# Reading the interface between a minibinder and PF1300

The starting design is a helical minibinder of 77 residues that rests against a helix, nearby loops and a strand of its target, the UPF0248 protein PF1300 from Pyrococcus furiosus.

Target sequence: MRKGSVKEVLAKIKYDPRENEEDYFIIIEHRGSYGNVRKIPVSLIELGHGYFFVGETQIPYHRILKVVRKDGRVVWESRKRGLK

Starting design: SRRRFIRRLVEQAVDIVMYGEDNGISLEKIERVKERLSPERREALDVALELYRRYGPEEFRRNIKRPLFERLRRLFQ

A model of the two together, with the target as the first chain:
């Protein structure tokens, strides 16, 4: 019943053995991408305390707009909504 | 830096073990997460699991980061 933070959702995806991280993507704000978003497979990220990592790049959790499954289902969505 | 790398290994290993504890996932099942990890991260998780078994969950939660860091520092020097 508790509303989960995006970090809690990602921790389940990456650390729960019943999940398959290859089924999930994050959508982040990114300048220079079409529509100013970028889709990154969860398998390519590493979780930290206040940031997640893509390779050596640190990205704050608040940059994440959505976490989605490969079938299109949204499993987490930011309260922050800029464009439709 | 190498010190920052080892700290990331420690924090991730602790996070994985504590995720299992907090969610009632057996150590045997949580060990399967190793298939998703690089070799260095697998080693860190193995050491963390060894220490978790030795100290138990309360002591692990309270005091583990220093002994885990020291063991990993020696392994990855």

All structures and binding changes here are computed predictions, unconfirmed by measurement.

The binder's I16 and V33 lie against target Y15, while its Y19 covers target A11, K12, Y15 and D16 and hydrogen-bonds to that aspartate. Binder I25 meets target P17, and binder R36 hydrogen-bonds to the backbone of target K14, D16, P17 and E19. The binder's R8 and R41 form salt bridges with target E46, and R8 also leans on target F53.

Each variant is made from the incumbent, the best design so far. Residues belong to the binder unless marked as the target's.

## Around target Y15 and P17

What does R8E+D15E+Y19W do to helix 1, where R8 pairs with target E46, D15 grazes target Y15, and Y19 covers the target helix?

Prediction: Affinity is expected to fall sharply, and no reliable bound arrangement emerges. Glutamate at position 8 may repel target E46, though the accompanying substitutions could also contribute.

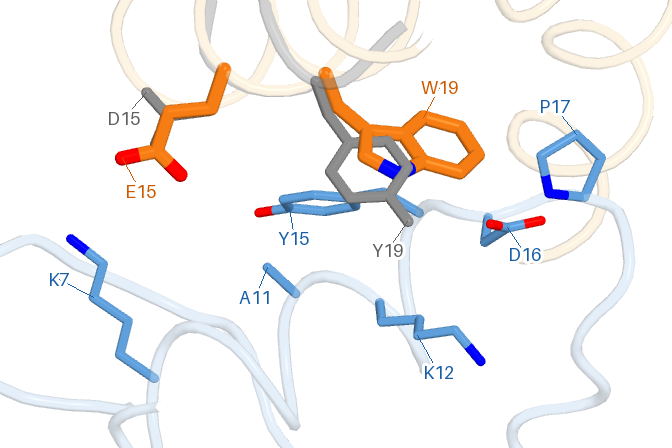
Y19W and D15E overlaid on the incumbent's pose near target K12, Y15 and D16, with old side chains gray, new ones orange and target residues blue. Each close-up shows one of several predicted models, with close polar atoms joined by dashes; the description keeps to bonds found in a majority of the models.

How does Y19W+R41Y fare, replacing the same tyrosine and the helix 3 arginine that pairs with target E46?

Prediction: The pair is expected to hurt badly, leaving the binder's placement uncertain. Tryptophan lacks tyrosine's hydroxyl and tyrosine lacks arginine's charge, so either loss could matter.

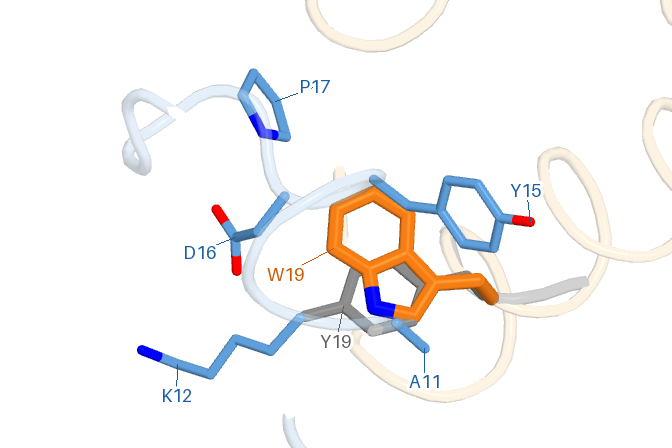
Y19W on the incumbent's pose, beside target A11, K12, Y15 and D16.

What about K29D+S38D+F76L? K29 in helix 2 brushes target P17, while loop residue S38 and helix 4's F76 have no lasting target contact.

Prediction: Computed affinity is higher, and all three substitutions carry forward. D29 still only brushes target P17 and the others remain out of steady contact, so the contacts do not explain the gain.

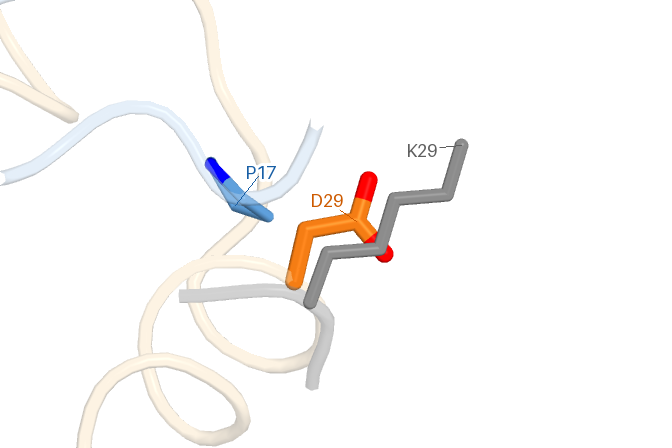
K29D beside target P17.

What follows from Q12L+R32K, when Q12 in helix 1 skims target Y15 and E46, and R32 in helix 2 skims target P17?

Prediction: The pair is expected to enhance affinity, and this variant becomes the incumbent. L12 settles against target Y15 and E46, while K32 stays peripheral. V33 regains the contact with target Y15 seen at the start, and Y19 loses its hydrogen bond to target D16. Nonpolar leucine against the aromatic ring is a plausible cause, although its effect is not isolated.

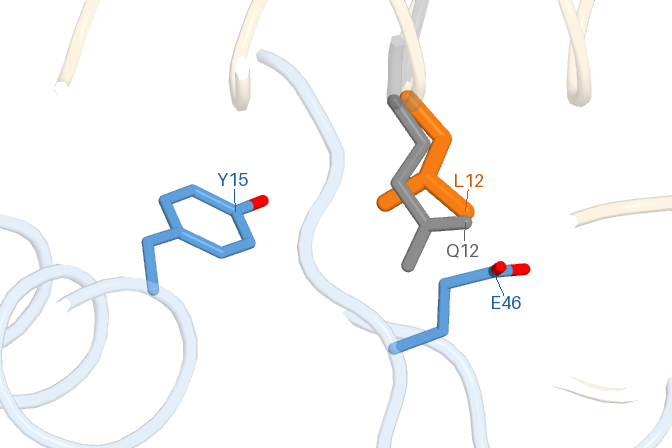
Q12L beside target Y15 and E46.

## The target's loops and the side chains facing them

How does the design respond to D15V+K32L+R36Y? D15 now rests on target Y15, K32 grazes target P17, and R36 reaches from helix 2 to the target backbone.

Prediction: Modelled affinity is much lower, with no dependable binding geometry. Arginine can donate hydrogen bonds to several backbone carbonyls at once, which tyrosine probably cannot reproduce.

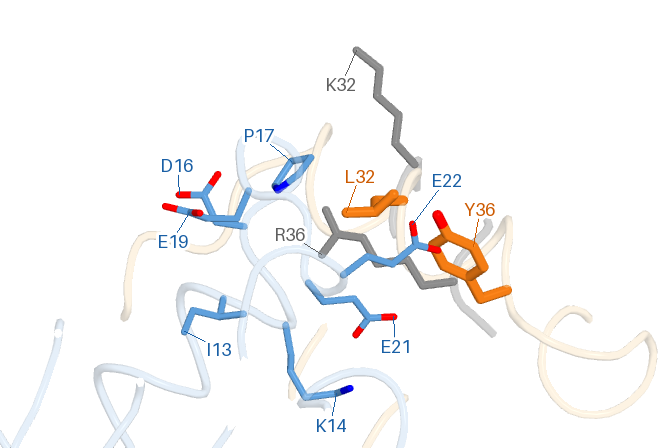
R36Y and K32L on the incumbent's pose, near target K14, D16, P17 and E19.

What happens with R8L+D15Y+I25N? In the incumbent, R8 pairs with target E46 and E56, leans on target F53 and hydrogen-bonds to the backbone of target G55. D15 meets target Y15, and loop residue I25 meets target P17.

Prediction: These substitutions are expected to reduce affinity greatly. The complex is uncertain, but leucine cannot supply arginine's polar bonds, and asparagine may suit the proline ring less well than isoleucine does.

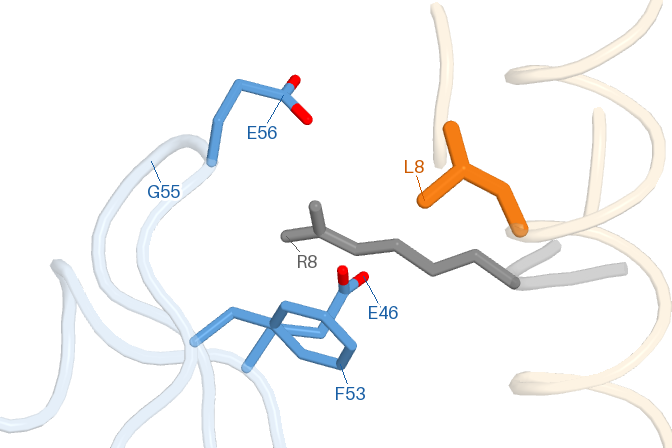
R8L on the incumbent's pose, among target E46, F53, G55 and E56.

Where does I25L+D29M+V33W lead, given that I25 rests on target P17, D29 brushes it, and V33 in helix 2 touches target Y15?

Prediction: Computed affinity drops steeply, and the binder finds no convincing position. Tryptophan may be too large for valine's space beside target Y15.

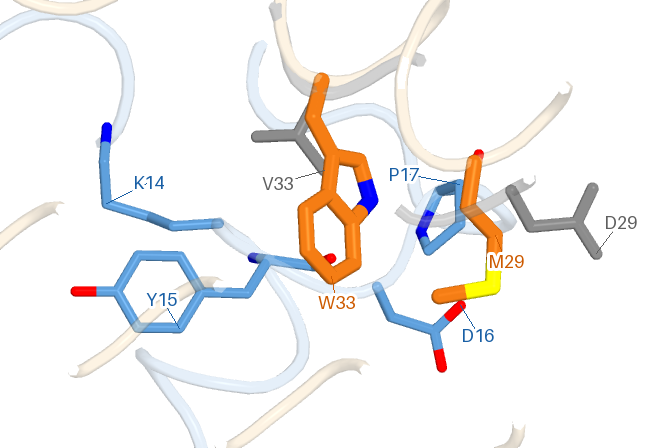
V33W and D29M on the incumbent's pose, near target Y15 and P17.

What is the effect of I16F+R41K, where I16 in helix 1 lies against target Y15 and R41 pairs with target E46?

Prediction: Although both substitutions preserve chemical character, predicted affinity is far lower and the docking is unresolved. Phenylalanine may crowd the target ring, or the shorter lysine may reach its partner poorly.

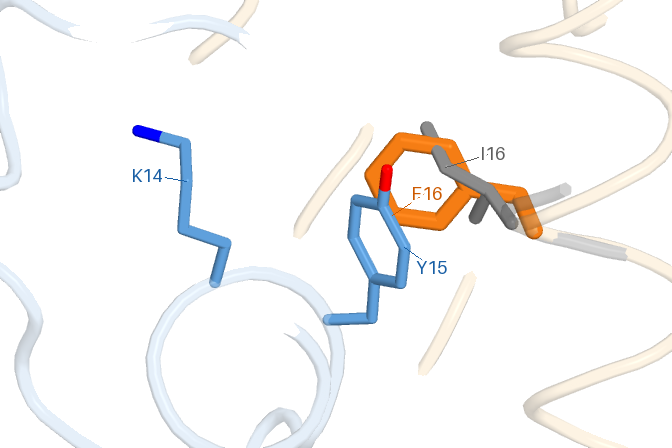
I16F on the incumbent's pose, beside target K14 and Y15.

## Along helix 1

What comes of L12Q+G20Y+K32R? L12 sits against target Y15 and E46, G20 in helix 1 has no persistent contact, and K32 skims target P17.

Prediction: The combination is expected to hurt greatly. Q12 makes only glancing contact and I25 leaves target P17, even as Y20 hydrogen-bonds to the backbone of target Y15, R32 settles on target P17 and Y19 recovers its bond to target D16. The added contacts apparently fail to offset the lost nonpolar packing, and replacing glycine may carry its own cost.

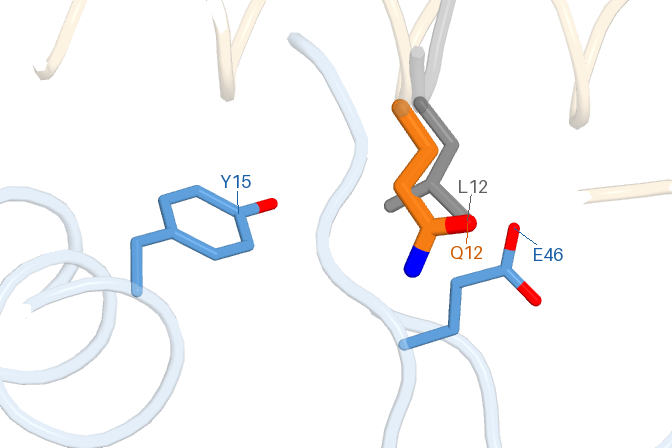
L12Q beside target Y15 and E46.

How does R4Y+R8W+D15I turn out? R4 grazes target E56, R8 bridges target E46 and E56, and D15 lies on target Y15.

Prediction: Expected affinity is far lower, without a trustworthy model of the complex. Removing two positive charges near the target's glutamates probably weakens an attraction that aromatic rings cannot replace.

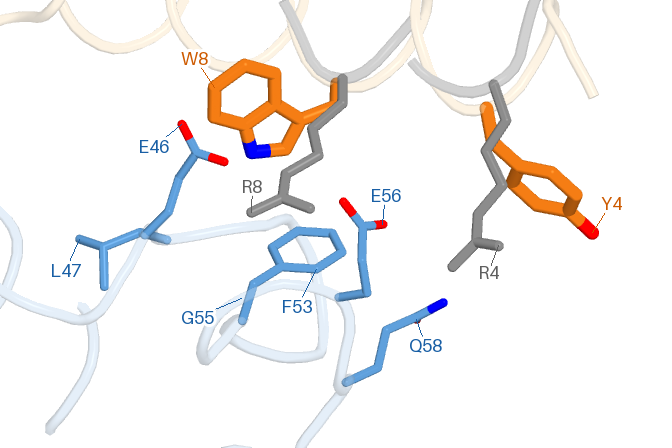
R8W and R4Y on the incumbent's pose, near target E46, F53 and E56.

What if L12F+Y19V resizes two neighbours of target Y15, with L12 also touching target E46 and Y19 spanning target A11, K12 and D16?

Prediction: A large loss of affinity is expected, and no clear binding mode appears. Valine is probably too short to cover tyrosine's patch, while phenylalanine may overfill position 12.

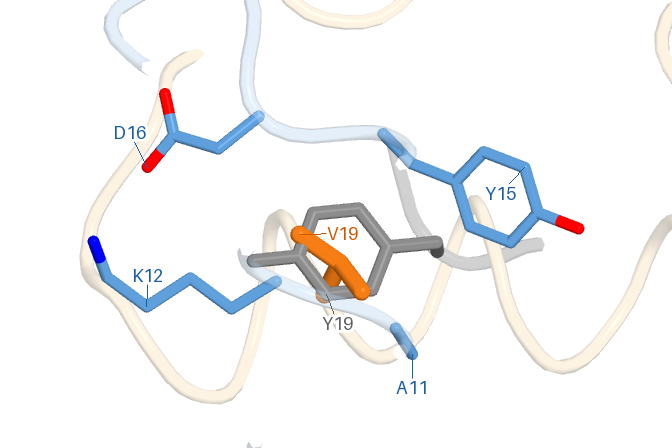
Y19V beside target A11, K12, Y15 and D16.

What do two leucines do in D15L+K32L, replacing an aspartate against target Y15 and a lysine at the edge of target P17?

Prediction: They are expected to reduce affinity severely. With no reliable placement, contacts cannot explain why. These charged residues may help orient the binder or favor partly exposed positions.

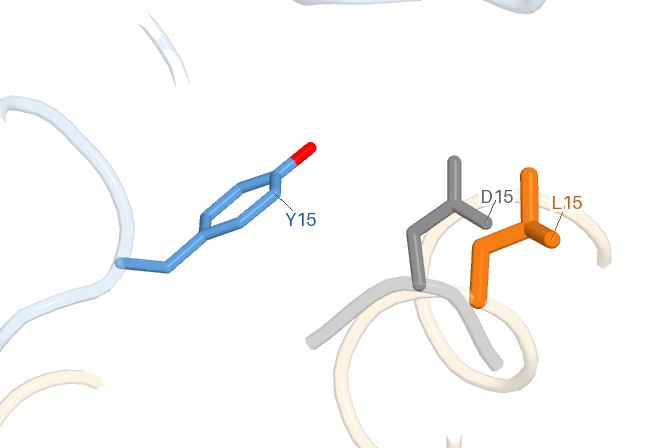
D15L on the incumbent's pose, beside target Y15.

## Positions 12 and 36

How does L12Y+R36L play out, exchanging the leucine against target Y15 and E46 and the arginine bonded to the target backbone?

Prediction: Modelled affinity is much lower, and the binder's orientation is unsettled. A leucine side chain cannot donate hydrogen bonds, a likely cost at position 36, and tyrosine may be too bulky at 12.

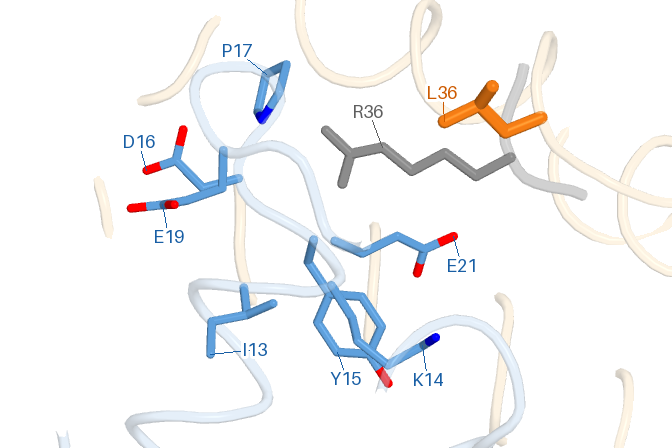
R36L on the incumbent's pose, near target K14, D16, P17 and E19.

What about the glutamates of L12E+D29E, where L12 contacts target Y15 and E46 and D29 lightly touches target P17?

Prediction: This pair is expected to hurt. E12 places a negative charge near target E46, E29 remains marginal, and Y19 regains its hydrogen bond to target D16. Repulsion at position 12 seems the likeliest explanation.

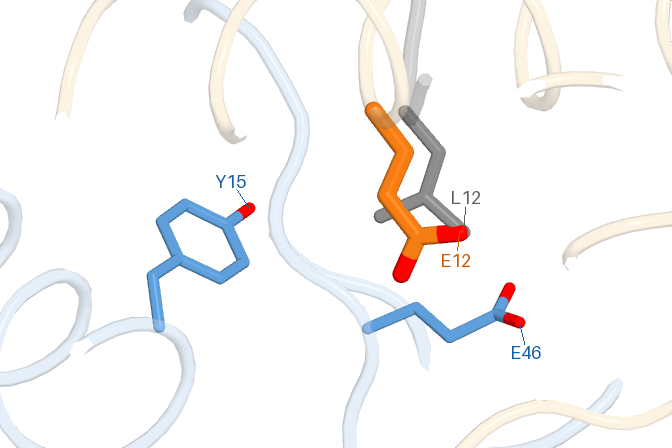
L12E beside target Y15 and E46.

What results from I16Y+D29M+R36D, with I16 lying on target Y15, D29 brushing target P17 and R36 bonded to the surrounding target backbone?

Prediction: Computed affinity falls far below the incumbent's, and no credible complex forms. Aspartate is probably a poor partner for backbone carbonyl oxygens, and a ring at position 16 may add crowding.

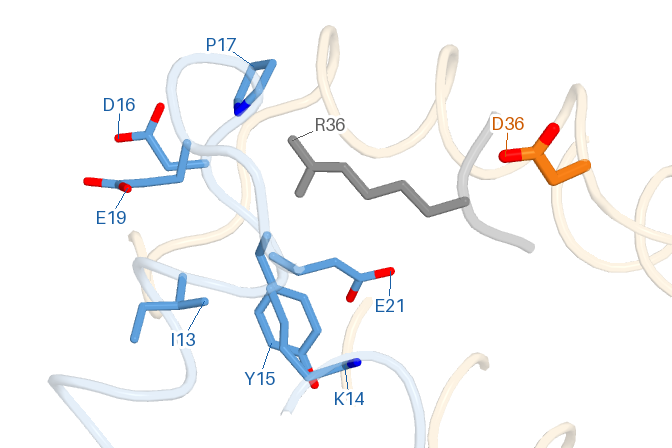
R36D on the incumbent's pose, near target K14, D16, P17 and E19.

How does R4Y+D15V+R36I compare? R4 skims target E56, D15 meets target Y15, and R36 bonds to the backbone around target P17.

Prediction: The trio is expected to hurt substantially, leaving the bound geometry in doubt. Like the other replacements for R36, isoleucine lacks arginine's spread of hydrogen-bond donors, which suggests a shared cause.

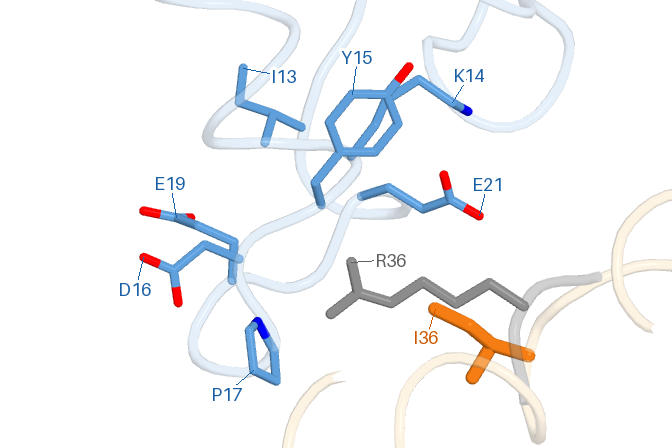
R36I on the incumbent's pose, near target K14, D16, P17 and E19.

## Helix 3 and target E46

What does R4M+R41D change, given R4's light contact with target E56 and R41's salt bridge to target E46?

Prediction: Affinity is expected to be far lower, and the binder cannot be placed with confidence. Reversing the charge at position 41 plausibly turns attraction into repulsion.

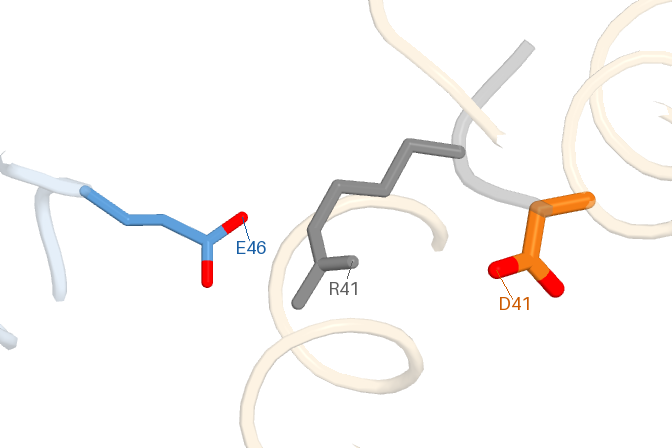
R41D on the incumbent's pose, beside target E46.

What happens under D15E+I25Y+R41P, whose original residues meet target Y15, P17 and E46, respectively?

Prediction: These substitutions are expected to reduce affinity sharply, with no well-defined complex. Proline cannot form the salt bridge and may distort helix 3, while the larger side chains at 15 and 25 may fit poorly.

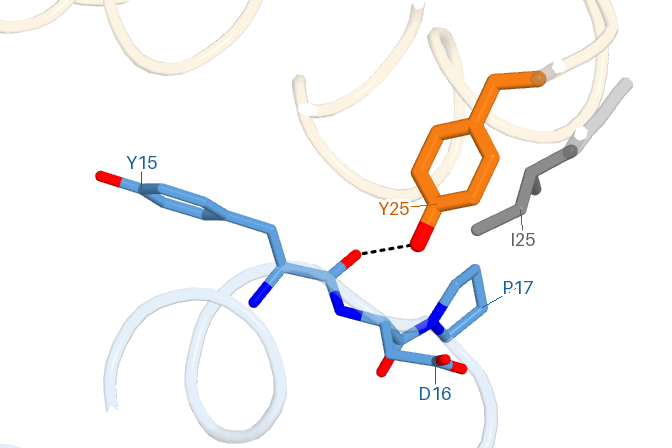
I25Y beside target Y15, D16 and P17.

## The whole interface

The best design overall is the fourth variant, carrying Q12L+K29D+R32K+S38D+F76L. Its predicted affinity is much higher than the starting design's, and its interface is modelled with confidence.

Final design: SRRRFIRRLVELAVDIVMYGEDNGISLEDIEKVKERLDPERREALDVALELYRRYGPEEFRRNIKRPLFERLRRLLQ

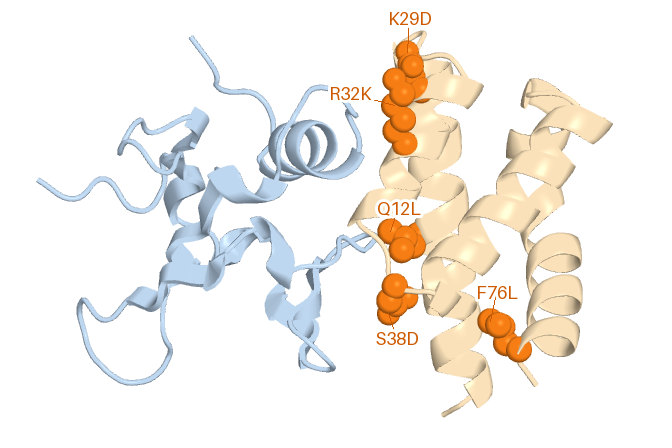
The final complex, with the target pale blue, the binder pale orange and side chains that differ from the start as orange spheres.

The predictions favor a binder that surrounds target Y15 with medium-sized nonpolar side chains: L12, I16 and V33. Y19 extends that cover along the target helix, D15 borders the same target tyrosine, and I25 supplies a nonpolar partner for target P17. Around this patch they favor arginines, with R8 pairing with target E46 and E56, R41 with target E46, and R36 donating hydrogen bonds to the backbone around target P17.

Because substitutions always come in groups here, preferences at single positions remain inferences, and the benefit of K29D+S38D+F76L has no evident source in the contacts. Within those limits, the predictions favor keeping D15, Y19, I25 and the three arginines, while avoiding negative charge beside target E46 and bulky aromatic rings at positions 12, 16 and 33.